# Redesigning a nanobody against a nucleotidyltransferase substrate binding protein

The target was a nucleotidyltransferase substrate binding protein from Pseudomonadota, or possibly one domain of it.

Target sequence: MSLNFDPMARCIHTLEESLSHLDRCDSSEILHEVFRNAVIKGFELTLEISGKALRKSLQEYTGNPGAVNKLVFKDLFRHAARHEIMTIEEVERWFAYRDSRNDTAHDYGEQFATEVMGMIRTFVKDARHLHRVLEERHGASPKA

Starting nanobody, numbered sequentially rather than by an antibody scheme: EVQLVESGGGLVQAGGSLRLSCVASGIISSSAKLAWYRQPPGNERDWVATIWGKAIFYADSVKGRFTVSRDNAKNTLYLQMNSLEPEDTATYYCWDNARKIWGQGTLVTVSS

Predicted complex (target, then binder):
Amino acid sequence: MSLNFDPMARCIHTLEESLSHLDRCDSSEILHEVFRNAVIKGFELTLEISGKALRKSLQEYTGNPGAVNKLVFKDLFRHAARHEIMTIEEVERWFAYRDSRNDTAHDYGEQFATEVMGMIRTFVKDARHLHRVLEERHGASPKA
Amino acid sequence: EVQLVESGGGLVQAGGSLRLSCVASGIISSSAKLAWYRQPPGNERDWVATIWGKAIFYADSVKGRFTVSRDNAKNTLYLQMNSLEPEDTATYYCWDNARKIWGQGTLVTVSS
Repeated sequence: MSLNFDPMARCIHTLEESLSHLDRCDSSEILHEVFRNAVIKGFELTLEISGKALRKSLQEYTGNPGAVNKLVFKDLFRHAARHEIMTIEEVERWFAYRDSRNDTAHDYGEQFATEVMGMIRTFVKDARHLHRVLEERHGASPKA
Repeated sequence: EVQLVESGGGLVQAGGSLRLSCVASGIISSSAKLAWYRQPPGNERDWVATIWGKAIFYADSVKGRFTVSRDNAKNTLYLQMNSLEPEDTATYYCWDNARKIWGQGTLVTVSS
């Protein structure tokens, strides 16, 4: 049985588009702030949907879907490493992404945006990689 | 009350290396979010790298050339800078995100 990860792919694409617009925008423009907010929201949404996608994948791997249903976000990623879905280094980055949500509301403008921009690009790559792995293991494969 | 003091800056030839240190006057948690920024002459302060727990993030312009590390026993954050270019000339600052404090900065000058 295949799982559908298209909603995750759409979140990642929307985030990539928001980043592209932000990169082309002059920092003095009002639109720069609009795209920055879109990037922050896209980060939060993609992080959430990545956790949901990983949970669905782990439920297919184990004989105890109820136990997987109870796992908190970080435990899902620890299990992902055990199932070779991602590396320990990737897990540590996902932990940092999860923890960053607690900090996103407090920093002033440019310094916060700069930190988000650096982390977000790595995040997009990690999310794309996770999506690819999940598709390879569970998606509707065109494989003969 | 906690202060950050950067050191290790100086004049270096292009292609050279420098190691910057940022010493905190108080305990740095192993889970802390610490960062390096730099301000080129006449320009705004730019993000260079962040260490957050065990995760490390780099600006594209320094990836592969710069390495962040920390020594929690010494309350010290390091920036190892290799393959330096004239464009890396800047005052380098460390940042403690939890305390919202900057160091005073250390000047790095890379000559061609």

All structures and binding outcomes here were computed, and none was measured experimentally.

## Step 1: W52L and N97L

Binder W52, in CDR2, lay against target A96, D99, S100 and M119, while N97, in CDR3, grazed target E115. Replacing both with leucine was predicted to enhance affinity over the starting design, and both replacements were kept.

L52 retained only target A96, L97 rested against target E115, and binder K33 gained a salt bridge to target D103. That bridge may have outweighed the lost packing.

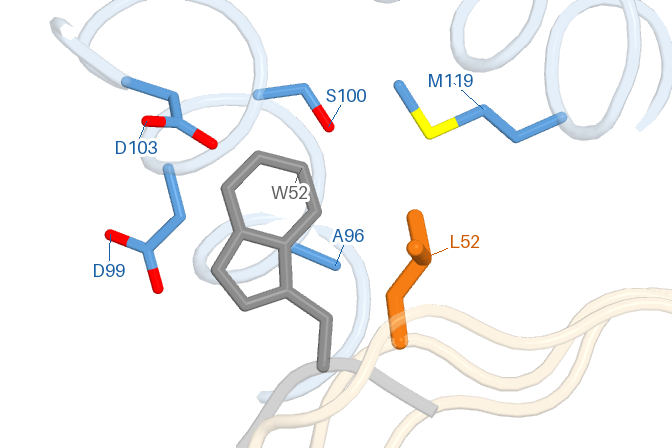
W52L, with the old side chain gray, the new one orange, and target A96, D99, S100, D103 and M119 blue. Throughout, dashed lines are the polar contacts of just the one model drawn; the text goes by what most predictions agree on, which may be fewer bonds.

## Step 2: K33R, A55K and K100R

Binder K33, in CDR1, bridged target D103 and E115, A55 met target R93, and K100 brushed target Y108 and E110. In simulations, the variant bound far less favorably than the best design so far and was dropped.

No reliable pose emerged. Lysine at 55 may have been repelled by target R93.

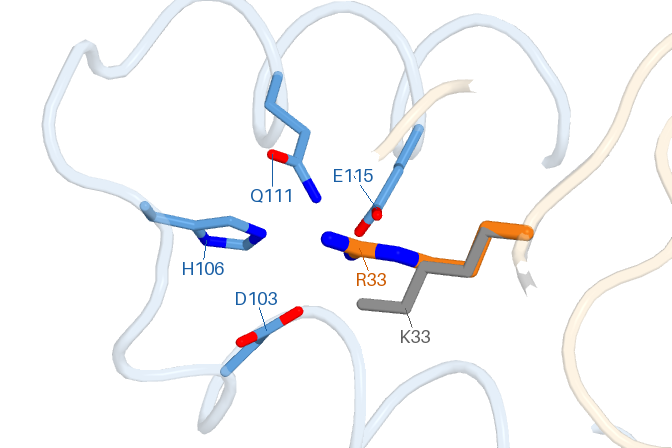
K33R on the earlier pose, with target D103 and E115.

## Step 3: K33Q and L97N

Binder K33 paired with target D103 and E115, and L97 also touched that glutamate. Predicted binding after these replacements was much stronger, making this the best design so far.

The nanobody shifted, with hydrogen bonds from Q33 to target E115 and from the restored N97 to target D103. Framework Y37 gained contacts with target F112 and E115. Both amides can donate hydrogen bonds, which probably suited this acidic patch.

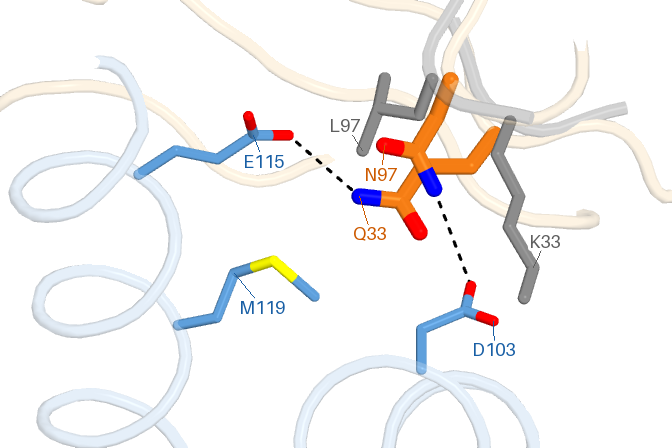
K33Q and L97N, with the old binder overlaid on the new pose, near target D103 and E115.

## Step 4: A35P, F57W and W95R

Binder A35 grazed target E115, W95 leaned on target F112, and F57 sat among target R93, A96, Y97, M119 and T122. In silico, affinity declined sharply relative to the best design so far, which was retained.

In a shifted pose, W57 kept its neighbors and R95 formed a salt bridge with target D103, but binder Q33 lost its hydrogen bond and Y37 its packing. Proline may also have distorted the binder's strand.

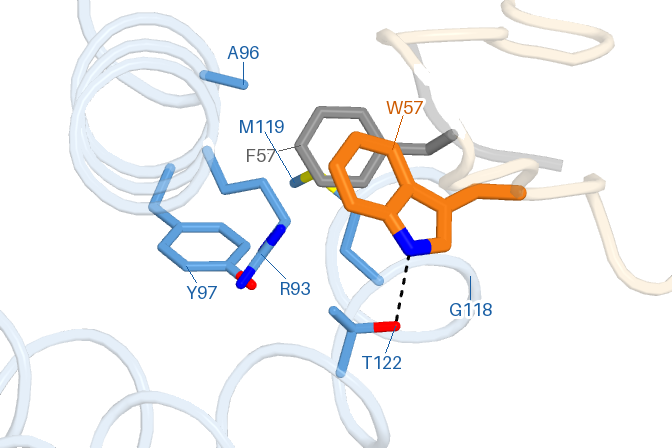
F57W among target R93, Y97, G118, M119 and T122.

## Step 5: K54S and N97L

Binder K54 rested on target E92, and N97 hydrogen-bonded to target D103. With the best design so far as the baseline, the pair greatly lowered predicted affinity and was discarded.

S54 hydrogen-bonded to target E92 and L97 met target D99, but the pose moved, costing binder Q33 its hydrogen bond and Y37 its packing. Leucine's inability to hydrogen-bond with target D103 may have contributed.

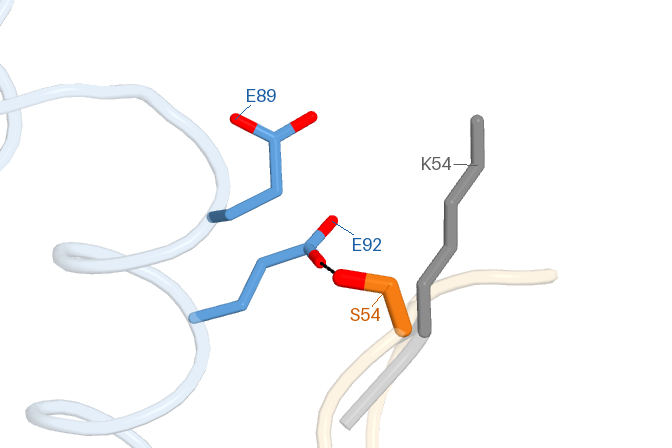
K54S, with the old binder overlaid on the new pose, near target E89 and E92.

## Step 6: Q33Y, K54R and W95Y

Binder Q33 hydrogen-bonded to target E115, K54 touched target E92, and W95 met target F112. Modelled binding after these replacements was greatly reduced, and none was kept.

R54 gained a salt bridge to target E92, but in the altered pose Y33 merely rested on target E115, Y95 had no steady partner, and binder Y37 left target F112 and E115. The new bridge apparently could not compensate.

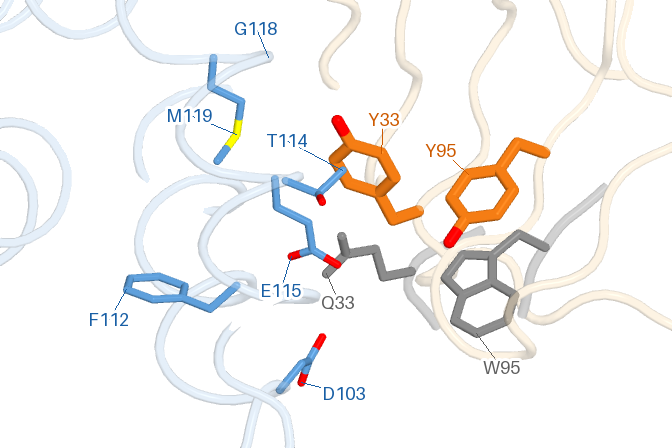
Q33Y and W95Y with target D103, F112 and E115.

## Step 7: L52W, K54N and F57K

In the binder's CDR2, L52 touched target A96 and S100, K54 met target E92, and F57 covered the patch around target Y97 and M119. Compared with the best design so far, the variant was predicted to lose much affinity and was set aside.

It could not be placed reliably. Lysine at 57 probably fitted poorly on a largely nonpolar patch.

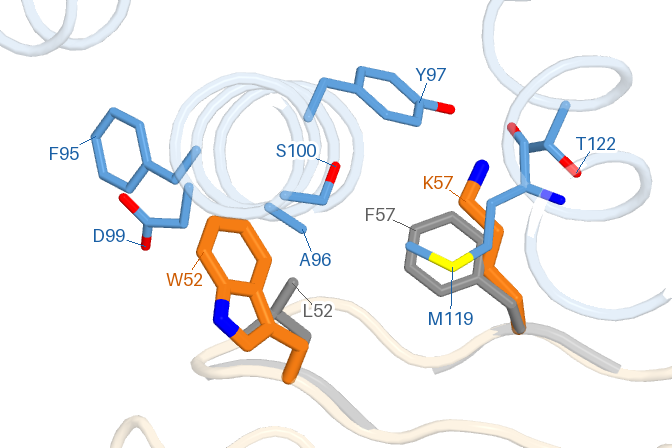
F57K and L52W on the earlier pose, with target A96, Y97 and M119.

## Step 8: K54Q and F57I

Binder K54 lay against target E92, and F57 spanned helical target residues including R93 and M119. In simulations, this variant bound far less favorably than the best design so far and was dropped.

Its pose was uncertain. Isoleucine is hydrophobic but branched, so the patch may have needed a flat ring, although K54Q could share the blame.

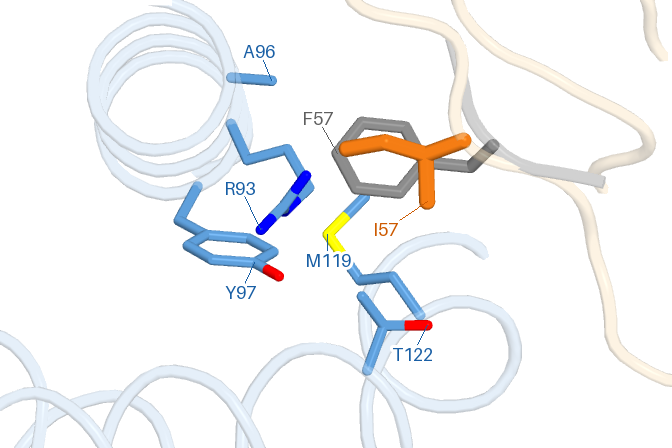
F57I with target R93, Y97, M119 and T122.

## Step 9: L52V and F57L

Binder L52 contacted target A96 and S100, next to the patch under binder F57. Computed binding after shrinking both side chains was much weaker, so neither replacement was kept.

The pose shifted, V52 moved to target E92, and L57 lost target A96 and Y97. Binder Q33 and Y37 also lost their hydrogen bonds to target E115, suggesting that CDR2 packing helped position them.

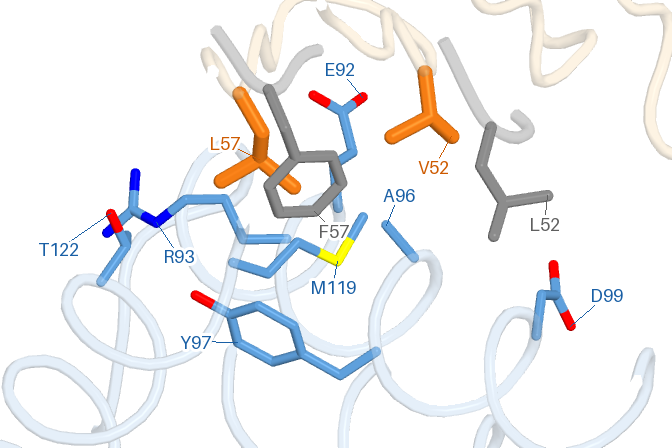
F57L and L52V with target E92, R93, A96 and Y97.

## Step 10: L52G and F57P

Binder L52 and F57 both rested on target A96 and nearby helical residues. In silico, the variant's affinity fell far below that of the best design so far, which stood.

No dependable pose was found. Glycine removes the side chain and proline constrains the backbone, so CDR2 may have lost both packing and shape.

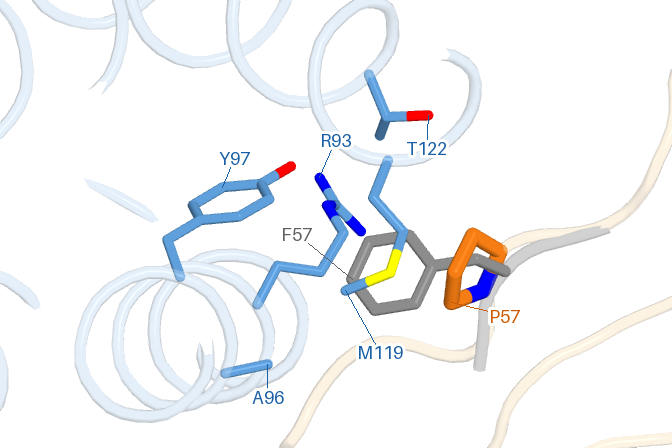
F57P on the earlier pose, with target A96, Y97 and M119.

## Step 11: L52Y and G53S

Binder L52 touched target A96 and S100, while G53 had no steady target partner. Against the best design so far, the pair greatly lowered predicted affinity and was discarded.

Y52 lay on target A96 and D99, and S53 still made no lasting contact. These contacts did not explain so large a loss.

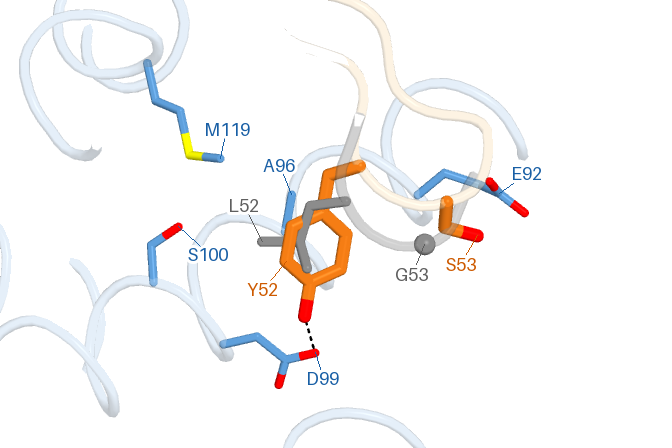
L52Y and G53S with target A96, D99 and S100.

## Step 12: Q33L, T50V and L52E

Binder Q33 and T50 both hydrogen-bonded to target E115, and L52 met target A96 and S100. Predicted binding after these replacements was sharply reduced, and none was carried forward.

The complex had no trustworthy pose. The nonpolar replacements probably deprived target E115 of donors, while E52 may have been repelled by target D99.

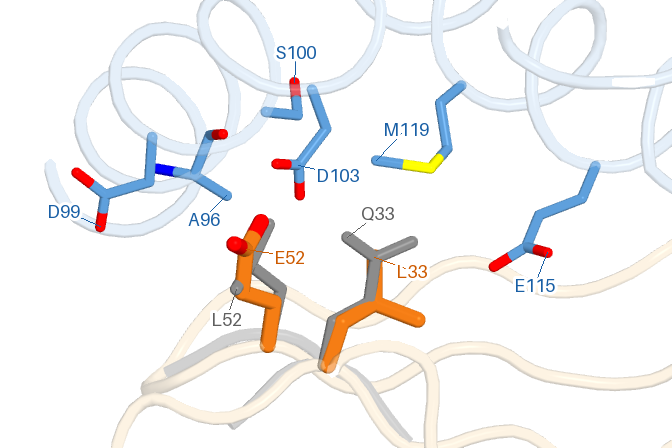
Q33L and L52E on the earlier pose, with target A96, D99 and E115.

## Step 13: L52D, A55E and F57I

Binder L52 sat on target A96 and S100, while A55 and F57 shared target R93. Compared with the best design so far, these replacements were predicted to reduce affinity greatly and were dropped.

The binder's placement was unresolved. Adding acids near target E92 and D99 while removing the ring may have combined repulsion with poorer packing.

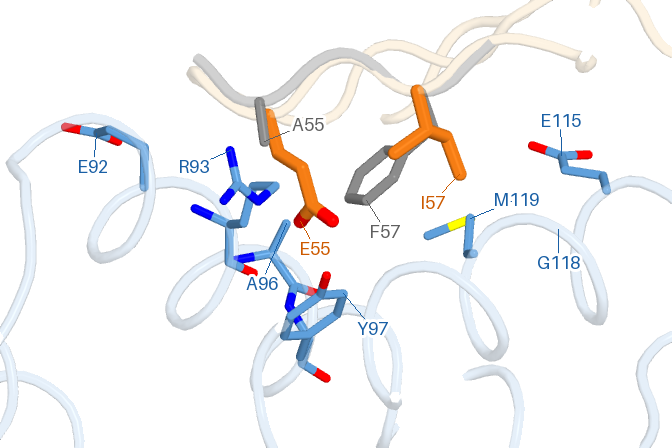
F57I and A55E on the earlier pose, with target E92, R93 and Y97.

## Step 14: A35T, T50N and N97V

Binder A35 brushed target E115, T50 hydrogen-bonded to it, and N97 hydrogen-bonded to target D103. In simulations, the variant bound far less favorably than the best design so far and was set aside.

After a shift, T35 and V97 had no steady contacts, N50 only grazed target M119, and binder Y37 and W95 left target F112. Losing hydrogen bonds to both acids was a plausible cause.

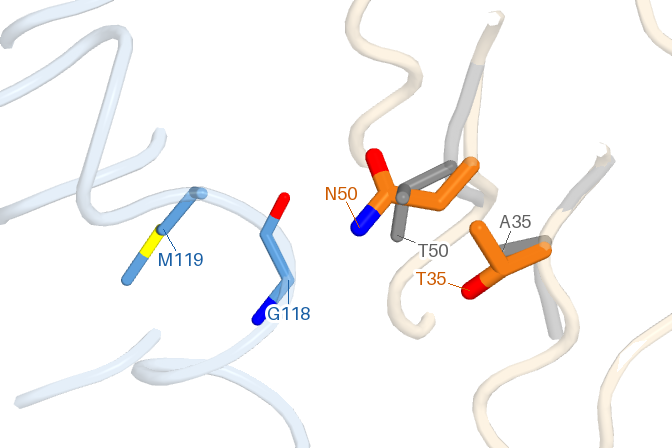
T50N and A35T, with the old binder overlaid on the new pose, near target G118 and M119.

## Step 15: Q33K, K54S and A98S

Binder Q33 hydrogen-bonded to target E115, K54 leaned on target E92, and A98 had no lasting contact. Predicted binding after these replacements was stronger, and this became the best design so far.

In a new pose, the restored K33 formed salt bridges with target D103 and E115 and a hydrogen bond with target S100. S54 hydrogen-bonded to target E92, while S98 found no steady partner. Binder Y37 exchanged target F112 and E115 for A105 and H106.

K54S had accompanied a loss in step 5, and removing K33 a gain in step 3. Both of the weaker designs carried L97, so lysine and serine may have worked better alongside N97.

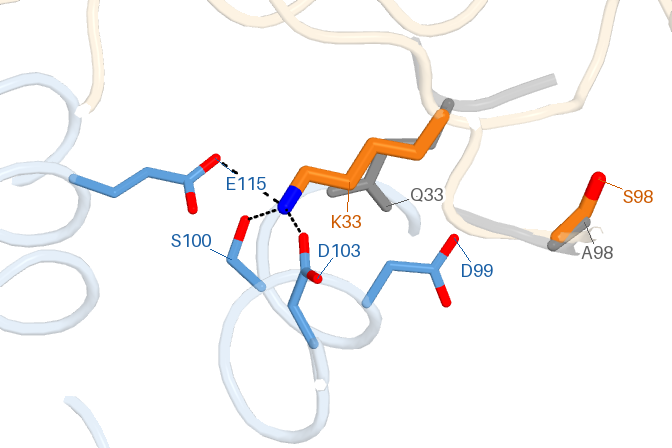
Q33K and A98S, with the old binder overlaid on the new pose, near target S100, D103 and E115.

## Step 16: K33N, F57L and W95N

Binder K33 bridged target D103 and E115, F57 covered target R93, Y97, M119 and T122, and W95 now met target D103 and A105. In silico, affinity declined steeply relative to the best design so far, which was retained.

No reliable pose emerged, possibly because the shorter side chains weakened several anchors at once.

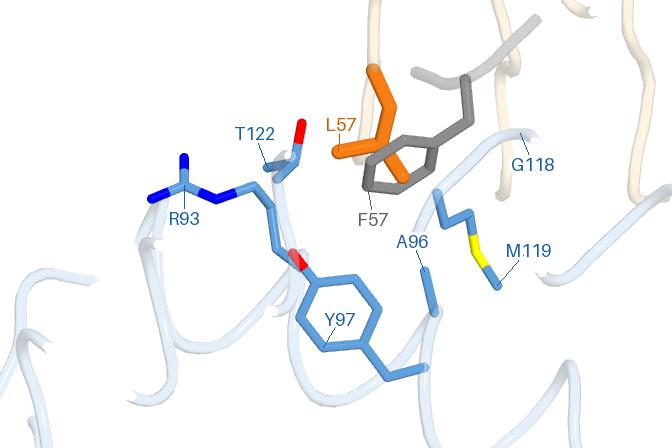
F57L with target R93, Y97, M119 and T122.

## Step 17: W95D and K100N

Binder W95 hydrogen-bonded to target D103 and rested on target A105, while K100 skimmed target N102 and T104. With the best design so far as the baseline, the pair lowered predicted affinity and was discarded.

Neither new residue held a contact, binder K33 lost its bridge to target D103, and Y37 lost target A105 and H106. Aspartate probably suited the site poorly, lacking the ring and sharing the charge of target D103.

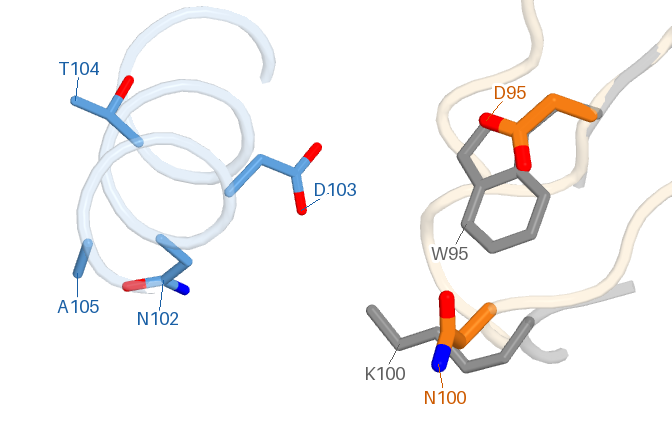
W95D and K100N with target N102, D103, T104 and A105.

## The final design and what the target wants

The overall best came from step 15 and was predicted to bind far better than the start. Its net replacements were W52L, K54S and A98S.

Final sequence: EVQLVESGGGLVQAGGSLRLSCVASGIISSSAKLAWYRQPPGNERDWVATILGSAIFYADSVKGRFTVSRDNAKNTLYLQMNSLEPEDTATYYCWDNSRKIWGQGTLVTVSS

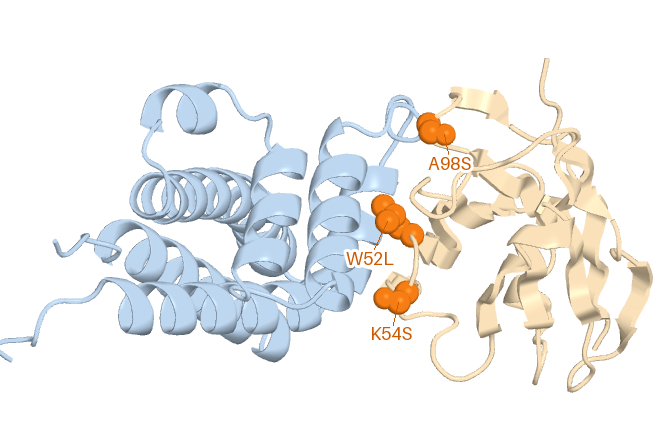
The final complex, with the target pale blue, the binder pale orange, and side chains that differ from the start as orange spheres.

No step tested a replacement alone, so individual preferences remain inferences. Facing target D103 and E115, the predictions favored hydrogen-bond donors on the binder: lysine at 33 (or glutamine in another pose), threonine at 50, tryptophan at 95 and asparagine at 97. Against the target's helices, they favored phenylalanine at 57, leucine at 52 and a small alanine at 55, with serine at 54 bonding to target E92 when K33 and N97 were present. Framework Y37, R45, W47 and W102 completed the modelled interface.

The predictions disfavored every design that replaced binder F57, W95 or T50, or exchanged L52 for a larger, smaller or acidic residue. They argued for keeping the aromatic packing and avoiding new negative charge beside the target's acids.